The starting design is an antibody Fv modelled against a mostly helical face of a DUF7768 domain-containing protein from Bacillota. All structures and outcomes here are computed predictions, untested by experiment.

Target: MKLVYVCSPYKGDVEYNTSKAQGYCRFVCNQGDLPFAPHLHNTQFLDDSVKEEREDGKFLGLQMLSRSDELWAFGGKISEGMMTEIDAAKGLGIPIMFYSDRCERRGE

Starting design: VH: QVQLQESGPGLVKPSQTLSLTCSFSGFSFSTSGVPMGWIRQPSGKGLEWLAHISGDGDTYYNPSLKSRLTISKDTSKNQVSLKITSVTAADTAVYFCARPGRFSKAFDSWGQGTLVTVSS VL: DIQMTQSTSSLSASVGDRVTITCRASQSVDRNLNWYQQKPGKAVKLLIYWRLARLSGVPSRFSGSGSGTDYTLTISSLQQEDFATYFCQQNQSAPLTFGQGTKLEIK

Predicted structure:
């Protein structure tokens, strides 16, 4: 069982992006792995509309990423926030897997 | 918007006590105290951490200066103060207040600084 | 105490150059390494914390790397506004300590 950091868009259409992230986490579960989506988790107790708390959530997410086995990036367009997480995974030596918004493996 | 502003005497004579105040505003959470630190920079030189106070009031001092430093806060005024006793010319510097981040502990907000000159 | 050393005190470069600034700790800081930018007459700005995390609003041309005792700040394509002094700082243990700074000058 792998701990999988779920990387997907959040800003913009928050309701849509949240619904998509829930689906990505279910896909990870269907692979027999443990998902963690930072913007599904941290927003339960941190207010993302507050700049300081958004920055706190980013760092808490980064701490979880550093403990994760892999980062799975979902969606066709890589947002600025996703690129930041992808760059962090590279710096931490965490393998990165790319998926479409329909959960289809890319780059293979 | 987080705002930090230092206030100090500008000029202090040797052997006197230097008193500095940091006034702050714009924090999104107000039910616990705001953590704050003090950092100084002599002209043309590097940065030196002096002290910080946590949101719950615990104090931390640079050991090389600890006997001369006192950090305190006044939550009713949104202020954190630093006192440095027995000042010398070596205490001439720009003094910054800066907020350590809640989790990262990195100084993510800084005041513009206030110059303090120690001169006879 | 953990001493932070920036071996280069001044560095000259041109707009568009890739610039690397180094920082060495006297003992391991376990990735608890931050980078700050200071311009004359302006407040100090945090750029990078935990060796690699970019503060929101910091341009993507800034990146940090390293581990143990050796850390770097990289500017991938230098811009005119990047003329400044850069400081590393460790927050692994008290006393919190800074490098002496690297002044980046435009050729």

Numbering is sequential along each chain. Binder residues carry VH or VL, and all others belong to the target. CDR-H3 meets Glu52, Asp56, Phe59 and Leu60, while CDR-L2 reaches from Glu55 and Phe59 across to Asp87 and Leu92. Each candidate is built on and compared with the reference, the best design so far.

Problem: VH Thr31Arg changes a CDR-H1 residue with no steady contact, and VL Arg31Lys a CDR-L1 residue grazing Leu92. What follows?

Solution: The pair is predicted to be beneficial and enters the reference. Neither new residue holds the target, and VL Arg51 loses its hydrogen bond to the Gly91 backbone, so contacts do not explain the gain.

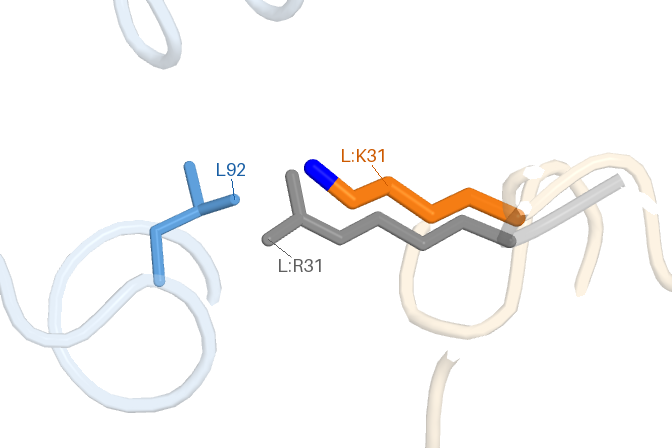
VL Arg31Lys near Leu92, with the old side chain gray, the new one orange and the target blue. Each close-up shows one of several predicted models, with close polar atoms joined by dashes; the text counts only contacts that most of the models share.

Problem: VH Phe103 in CDR-H3 lies against Asp56, Phe59 and Leu60, and VL Trp50 in CDR-L2 against Phe59, Gln63, Ser66 and Leu92. How do VH Phe103His and VL Trp50Pro fare?

Solution: They are predicted to be strongly deleterious, and no reliable placement emerges. Polar histidine and small proline probably cover the hydrophobic patch around Phe59 poorly.

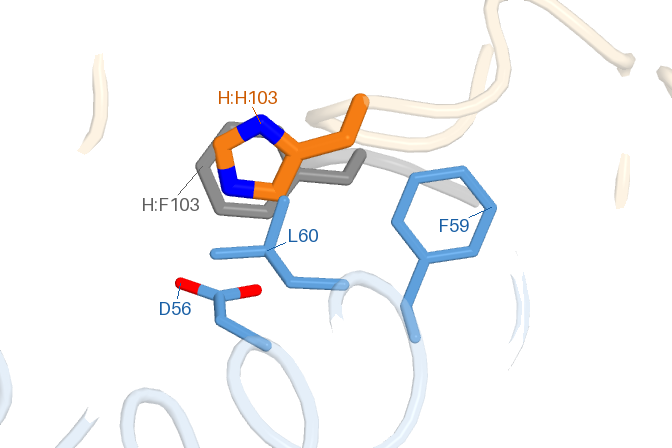
VH Phe103His beside Asp56, Phe59 and Leu60.

Problem: VH Pro35Lys alters a CDR-H1 position without lasting contact, and VH Ser104Pro a CDR-H3 residue touching Phe59. What is the effect?

Solution: A deleterious one is predicted. The new proline still touches Phe59 and VH Arg99 gains a salt bridge to Glu52, so the cost may lie in loop shape.

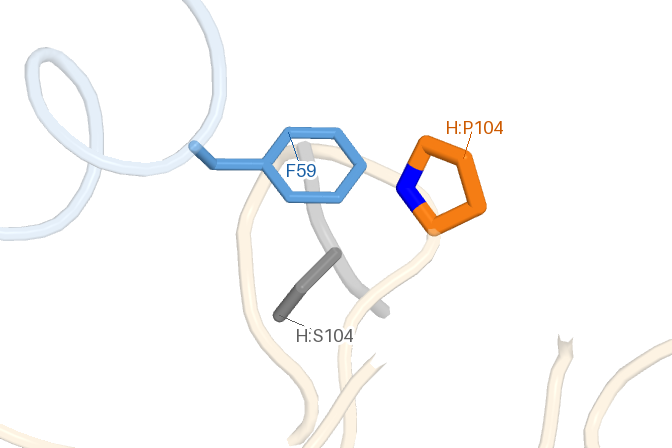
VH Ser104Pro beside Phe59.

Problem: VH Phe27Glu and VH Arg99Leu replace residues brushing Glu52, VH Ser104Thr one touching Phe59, and VL Leu52His one resting on Ala88, Gly91 and Leu92. How does this candidate compare?

Solution: It is predicted to be strongly deleterious, with no dependable pose. Histidine may suit that nonpolar patch badly, and glutamate may repel Glu52.

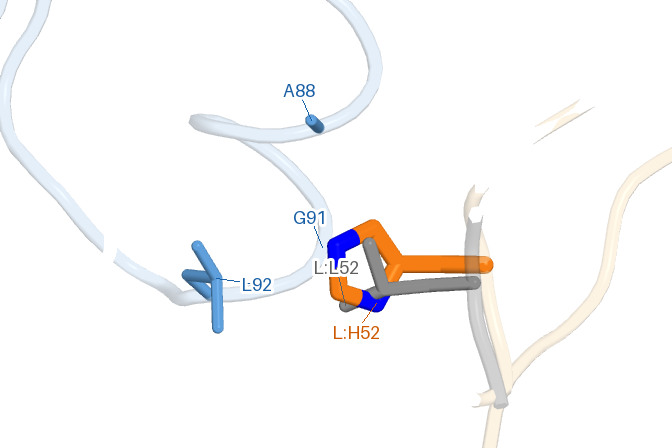
VL Leu52His beside Ala88, Gly91 and Leu92.

Problem: In CDR-L2, VL Trp50Ser replaces the ring on Phe59, and VL Arg54Glu the salt-bridge partner of Asp87. What happens?

Solution: The prediction is strongly deleterious, and the complex is uncertain. Serine likely leaves hydrophobic surface uncovered, while glutamate would face a like charge.

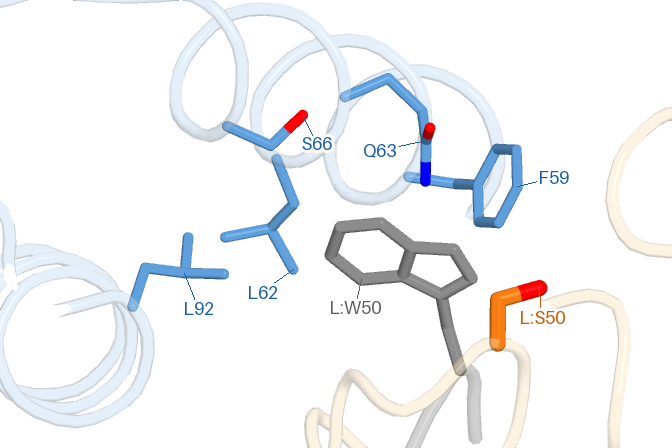
VL Trp50Ser among Phe59, Leu62, Gln63, Ser66 and Leu92.

Problem: Framework residue VL Tyr49 hydrogen-bonds to Glu55 and touches Phe59, while VL Leu52 meets Ala88, Gly91 and Leu92. What do VL Tyr49Arg and VL Leu52Val do?

Solution: Together they are predicted to be neutral, and the reference stands. Arginine forms a salt bridge with Glu55 and still meets Phe59, and valine keeps leucine's partners, so each plausibly fills the old role.

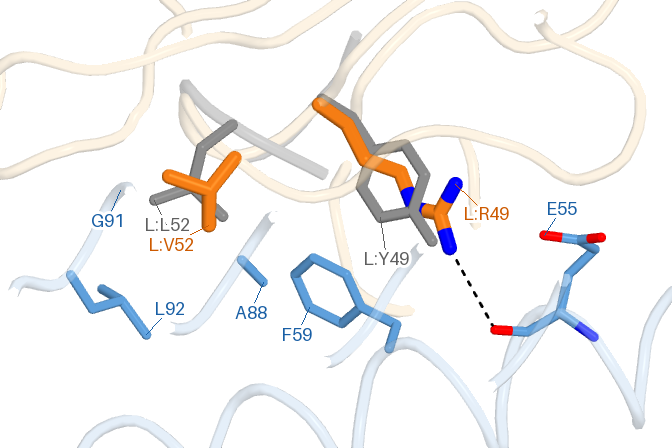
VL Tyr49Arg and VL Leu52Val with Glu55, Phe59, Ala88 and Leu92.

Problem: VH Pro35 has no stable partner, whereas VL Leu55 in CDR-L2 leans on Glu55. What comes of VH Pro35Arg with VL Leu55Ala?

Solution: This pair is predicted to be deleterious. Alanine no longer holds Glu55, and VL Tyr49 loses its hydrogen bond there, perhaps outweighing contacts gained at Glu52 and Leu62. A long, charged residue at VH 35 may also fit poorly.

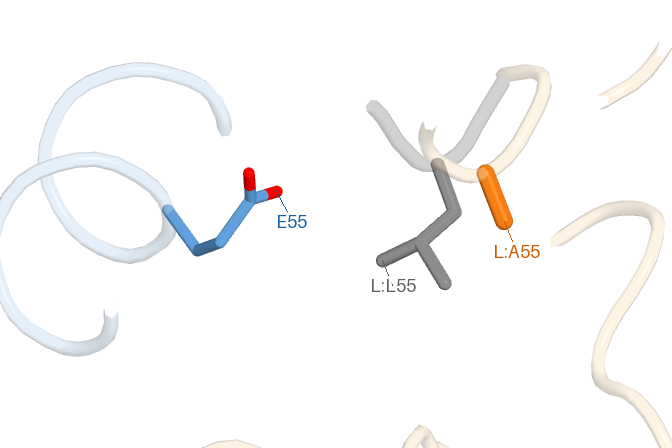
VL Leu55Ala beside Glu55.

Problem: VH Asp108Ala in CDR-H3 and VL Asp30Gly in CDR-L1 replace acids with no steady target contact. Does that matter?

Solution: The swaps are predicted to be beneficial and are carried forward. Neither new residue engages the target, but VH Val2 now meets Glu52 and VL Trp50 meets Leu62. Shedding negative charge may ease the approach to this acidic face.

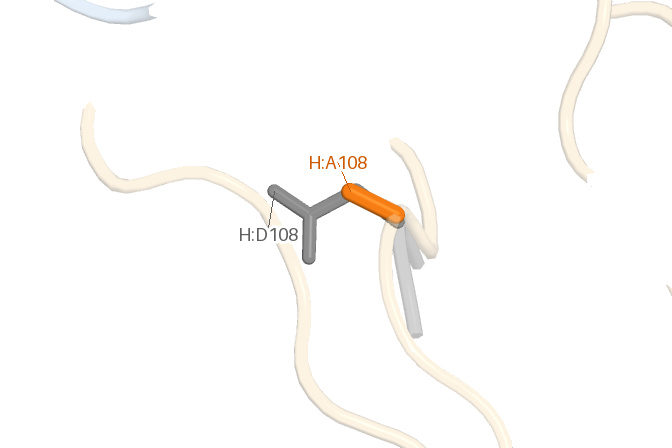
VH Asp108Ala, with no target residue near enough to draw.

Problem: VH Phe27Trp changes a residue grazing Glu52. VH Arg102Tyr and VL Arg54Gly replace the salt-bridge partners of Asp56 and Asp87, and VL Ser56Glu a CDR-L2 serine hydrogen-bonded to Glu55 and Lys58. What results?

Solution: The set is predicted to be strongly deleterious, without a trustworthy pose. Removing two salt bridges while adding an acid near Glu55 is a likely cause.

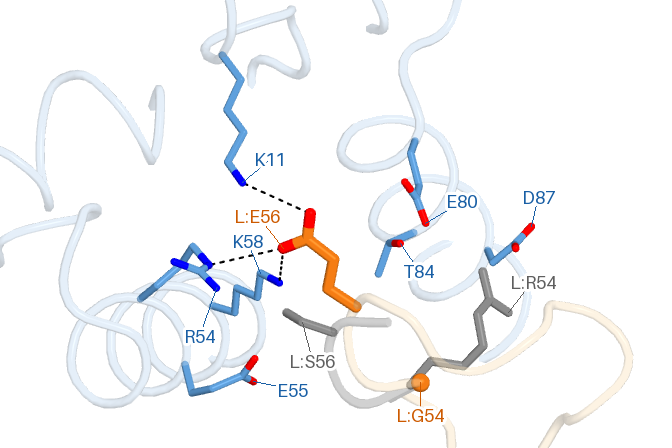
VL Ser56Glu and VL Arg54Gly near Glu55, Lys58 and Asp87.

Problem: VH Phe103His and VL Tyr49Ile change two neighbours of Phe59, while VL Arg54Trp and VL Ser56His change partners of Asp87, Glu55 and Lys58. Where does this candidate land?

Solution: Its swaps are predicted to be strongly deleterious, leaving its position unresolved. Tryptophan cannot replace arginine's charge, and histidine may be too polar beside Phe59.

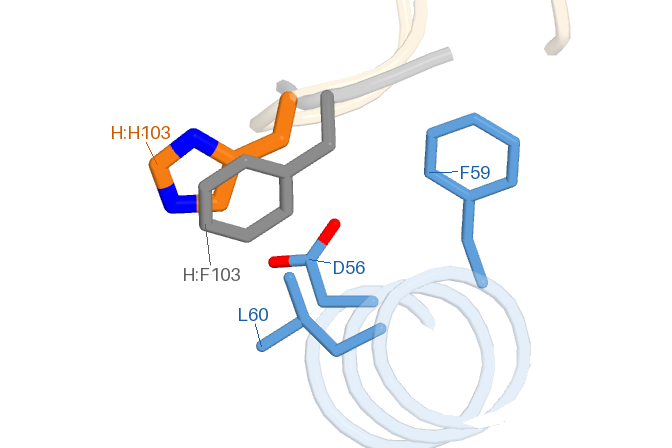
VH Phe103His with Asp56, Phe59 and Leu60, overlaid on the reference pose.

Problem: VH Tyr60Asn in CDR-H2 and VH Gly101Leu in CDR-H3 alter positions lacking steady contacts. VH Phe103Leu replaces the ring on Asp56, Phe59 and Leu60, and VL Leu55Pro a residue against Glu55. What is the net effect?

Solution: It is predicted to be beneficial, making this the reference. VH Leu101 lies against Glu52 and Glu55, and VH Leu103 keeps the ring's partners while adding a backbone hydrogen bond to Asp56. VL Ser56 gains a hydrogen bond to target Arg54. These additions may outweigh looser contact with Glu55 from VL Pro55 and VL Tyr49, though no swap can be credited alone.

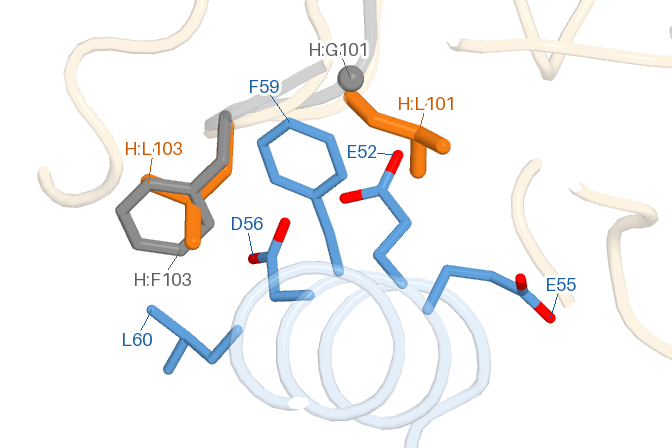
VH Phe103Leu and VH Gly101Leu along Glu52, Glu55, Asp56, Phe59 and Leu60.

Problem: VH Leu101 now touches Glu52 and Glu55, and VH Ser104 touches Phe59. What about VH Leu101Gly with VH Ser104Pro?

Solution: A strongly deleterious effect is predicted. Proline keeps Phe59, but glycine only skims Glu52, against which VH Val2 and VH Arg99 also stop packing. The leucine probably helps seat the loop.

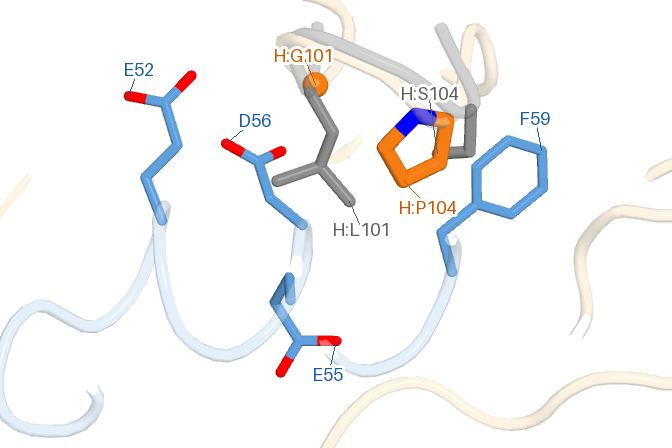
VH Leu101Gly and VH Ser104Pro near Glu52, Glu55 and Phe59.

Problem: VH Phe27Tyr and VL Lys31Arg change residues brushing Glu52 and Leu92, while VH Leu103Asp and VL Trp50Phe change two that lie against Phe59. How does the design respond?

Solution: The combination is predicted to be strongly deleterious and yields no convincing placement. Aspartate is the chief suspect, bringing negative charge to a hydrophobic patch beside Asp56.

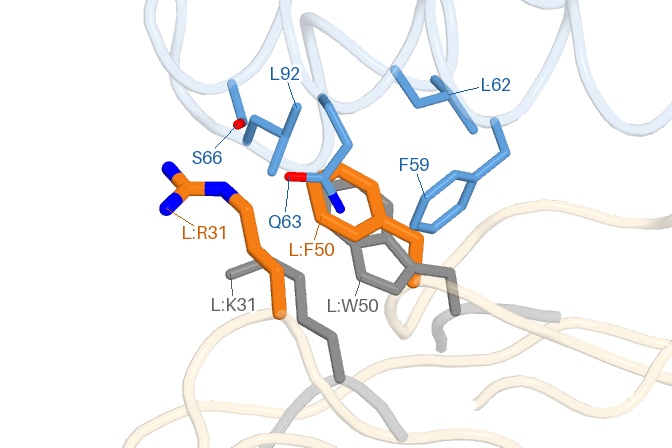
VL Trp50Phe and VL Lys31Arg near Phe59, Leu62, Gln63 and Leu92.

Problem: VH Ser104 meets Phe59, and VL Pro55 just reaches Glu55 and Lys58. What do VH Ser104Tyr and VL Pro55Trp bring?

Solution: They are predicted to be neutral and are not kept. Tyrosine rests on Phe59 and tryptophan on Glu55, while VH Arg99 moves its salt bridge from Glu52 to Glu55. Gains and losses seem to cancel.

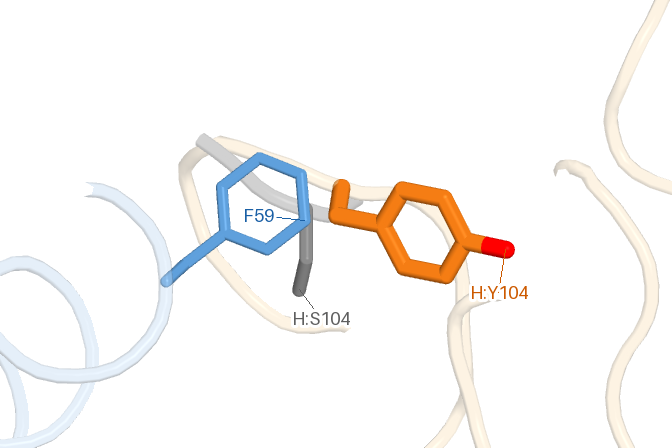
VH Ser104Tyr beside Phe59.

Problem: VH Ser104Pro, at the Phe59 contact, comes with VL Lys31Arg, at the fringe of Leu92. Which way does it go?

Solution: The prediction is deleterious. Arginine settles against Leu92 and proline retains Phe59, but VH Val2, VH Arg99 and VH Leu101 lose their packing against Glu52. Proline's rigid backbone may distort CDR-H3.

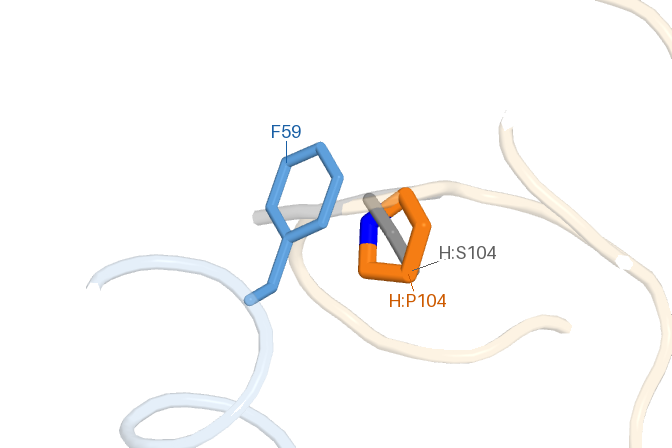
VH Ser104Pro next to Phe59.

Problem: VH Leu103His changes a contact with Asp56, Phe59 and Leu60. VL Arg54Glu, VL Pro55Arg and VL Ser56Trp rewrite the stretch facing target Asp87, Arg54, Glu55 and Lys58. What is expected?

Solution: These swaps are predicted to be strongly deleterious, with no credible pose. Glutamate likely repels Asp87, and tryptophan may crowd the serine's polar niche.

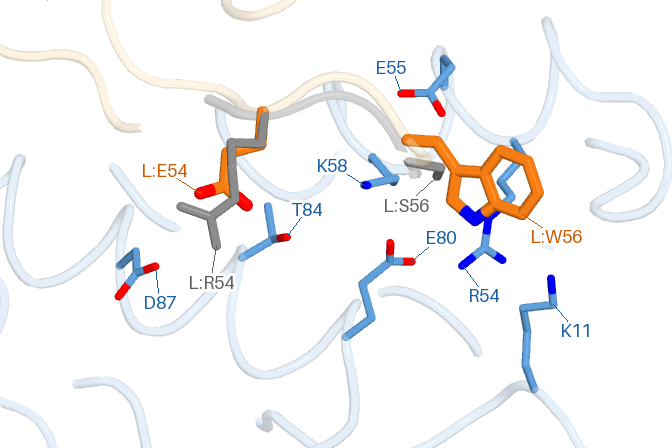
VL Ser56Trp and VL Arg54Glu near Glu55, Lys58 and Asp87, overlaid on the reference pose.

Problem: VL Arg54 pairs with Asp87, and VL Ser56 hydrogen-bonds to target Arg54, Glu55 and Lys58. What if they trade places, as VL Arg54Ser and VL Ser56Arg?

Solution: The exchange is predicted to be strongly deleterious. The new serine makes a backbone hydrogen bond to Lys58, but the Asp87 salt bridge disappears, and the new arginine sits near the target's positive Lys11 and Arg54. Net charge is unchanged, so its placement appears to matter.

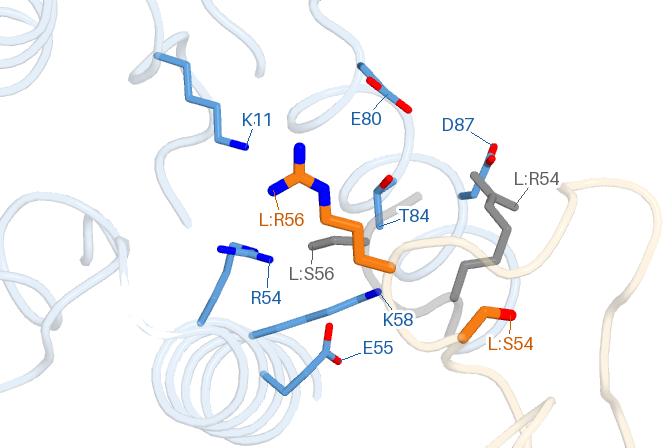
VL Ser56Arg and VL Arg54Ser among target Lys11, Arg54, Glu55, Lys58 and Asp87.

The best design overall carries VH Thr31Arg, VH Tyr60Asn, VH Gly101Leu, VH Phe103Leu, VH Asp108Ala, VL Asp30Gly, VL Arg31Lys and VL Leu55Pro. Together they are predicted to be strongly beneficial relative to the start, with moderate confidence in the modelled interface.

Final design: VH: QVQLQESGPGLVKPSQTLSLTCSFSGFSFSRSGVPMGWIRQPSGKGLEWLAHISGDGDTNYNPSLKSRLTISKDTSKNQVSLKITSVTAADTAVYFCARPLRLSKAFASWGQGTLVTVSS VL: DIQMTQSTSSLSASVGDRVTITCRASQSVGKNLNWYQQKPGKAVKLLIYWRLARPSGVPSRFSGSGSGTDYTLTISSLQQEDFATYFCQQNQSAPLTFGQGTKLEIK

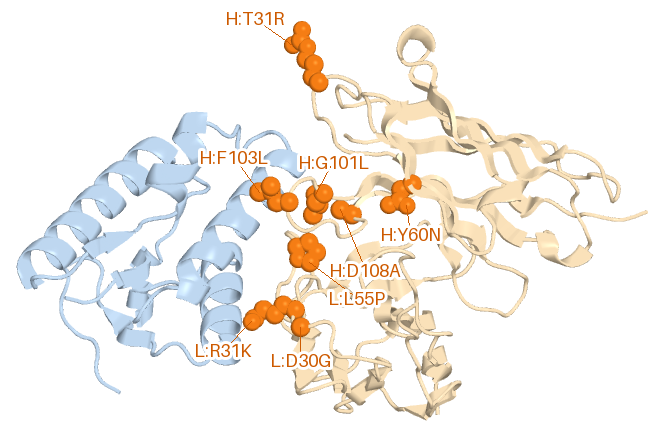
The final complex, with the target pale blue, the binder pale orange and side chains that differ from the start as orange spheres.

Against this target, the predictions favor a hydrophobic centre: VH Leu103 and VL Trp50 around Phe59, with leucine or valine at VL 52 against Ala88 and Leu92. Alongside it, they favor VH Leu101 against Glu52 and Glu55, and arginines at VH 99, VH 102 and VL 54 facing Glu52, Asp56 and Asp87 respectively. VL 56 appears to need a small hydrogen-bonding residue such as serine, and spare acids at VH 108 and VL 30 seem better removed.

Because the swaps come in groups, each single-position lesson is an inference. With that caution, the predictions argue against histidine or aspartate at VH 103, proline at VH 104, basic residues at VH 35, shrinking VL Trp50, giving up VL Arg54, and bulky or charged side chains at VL 56.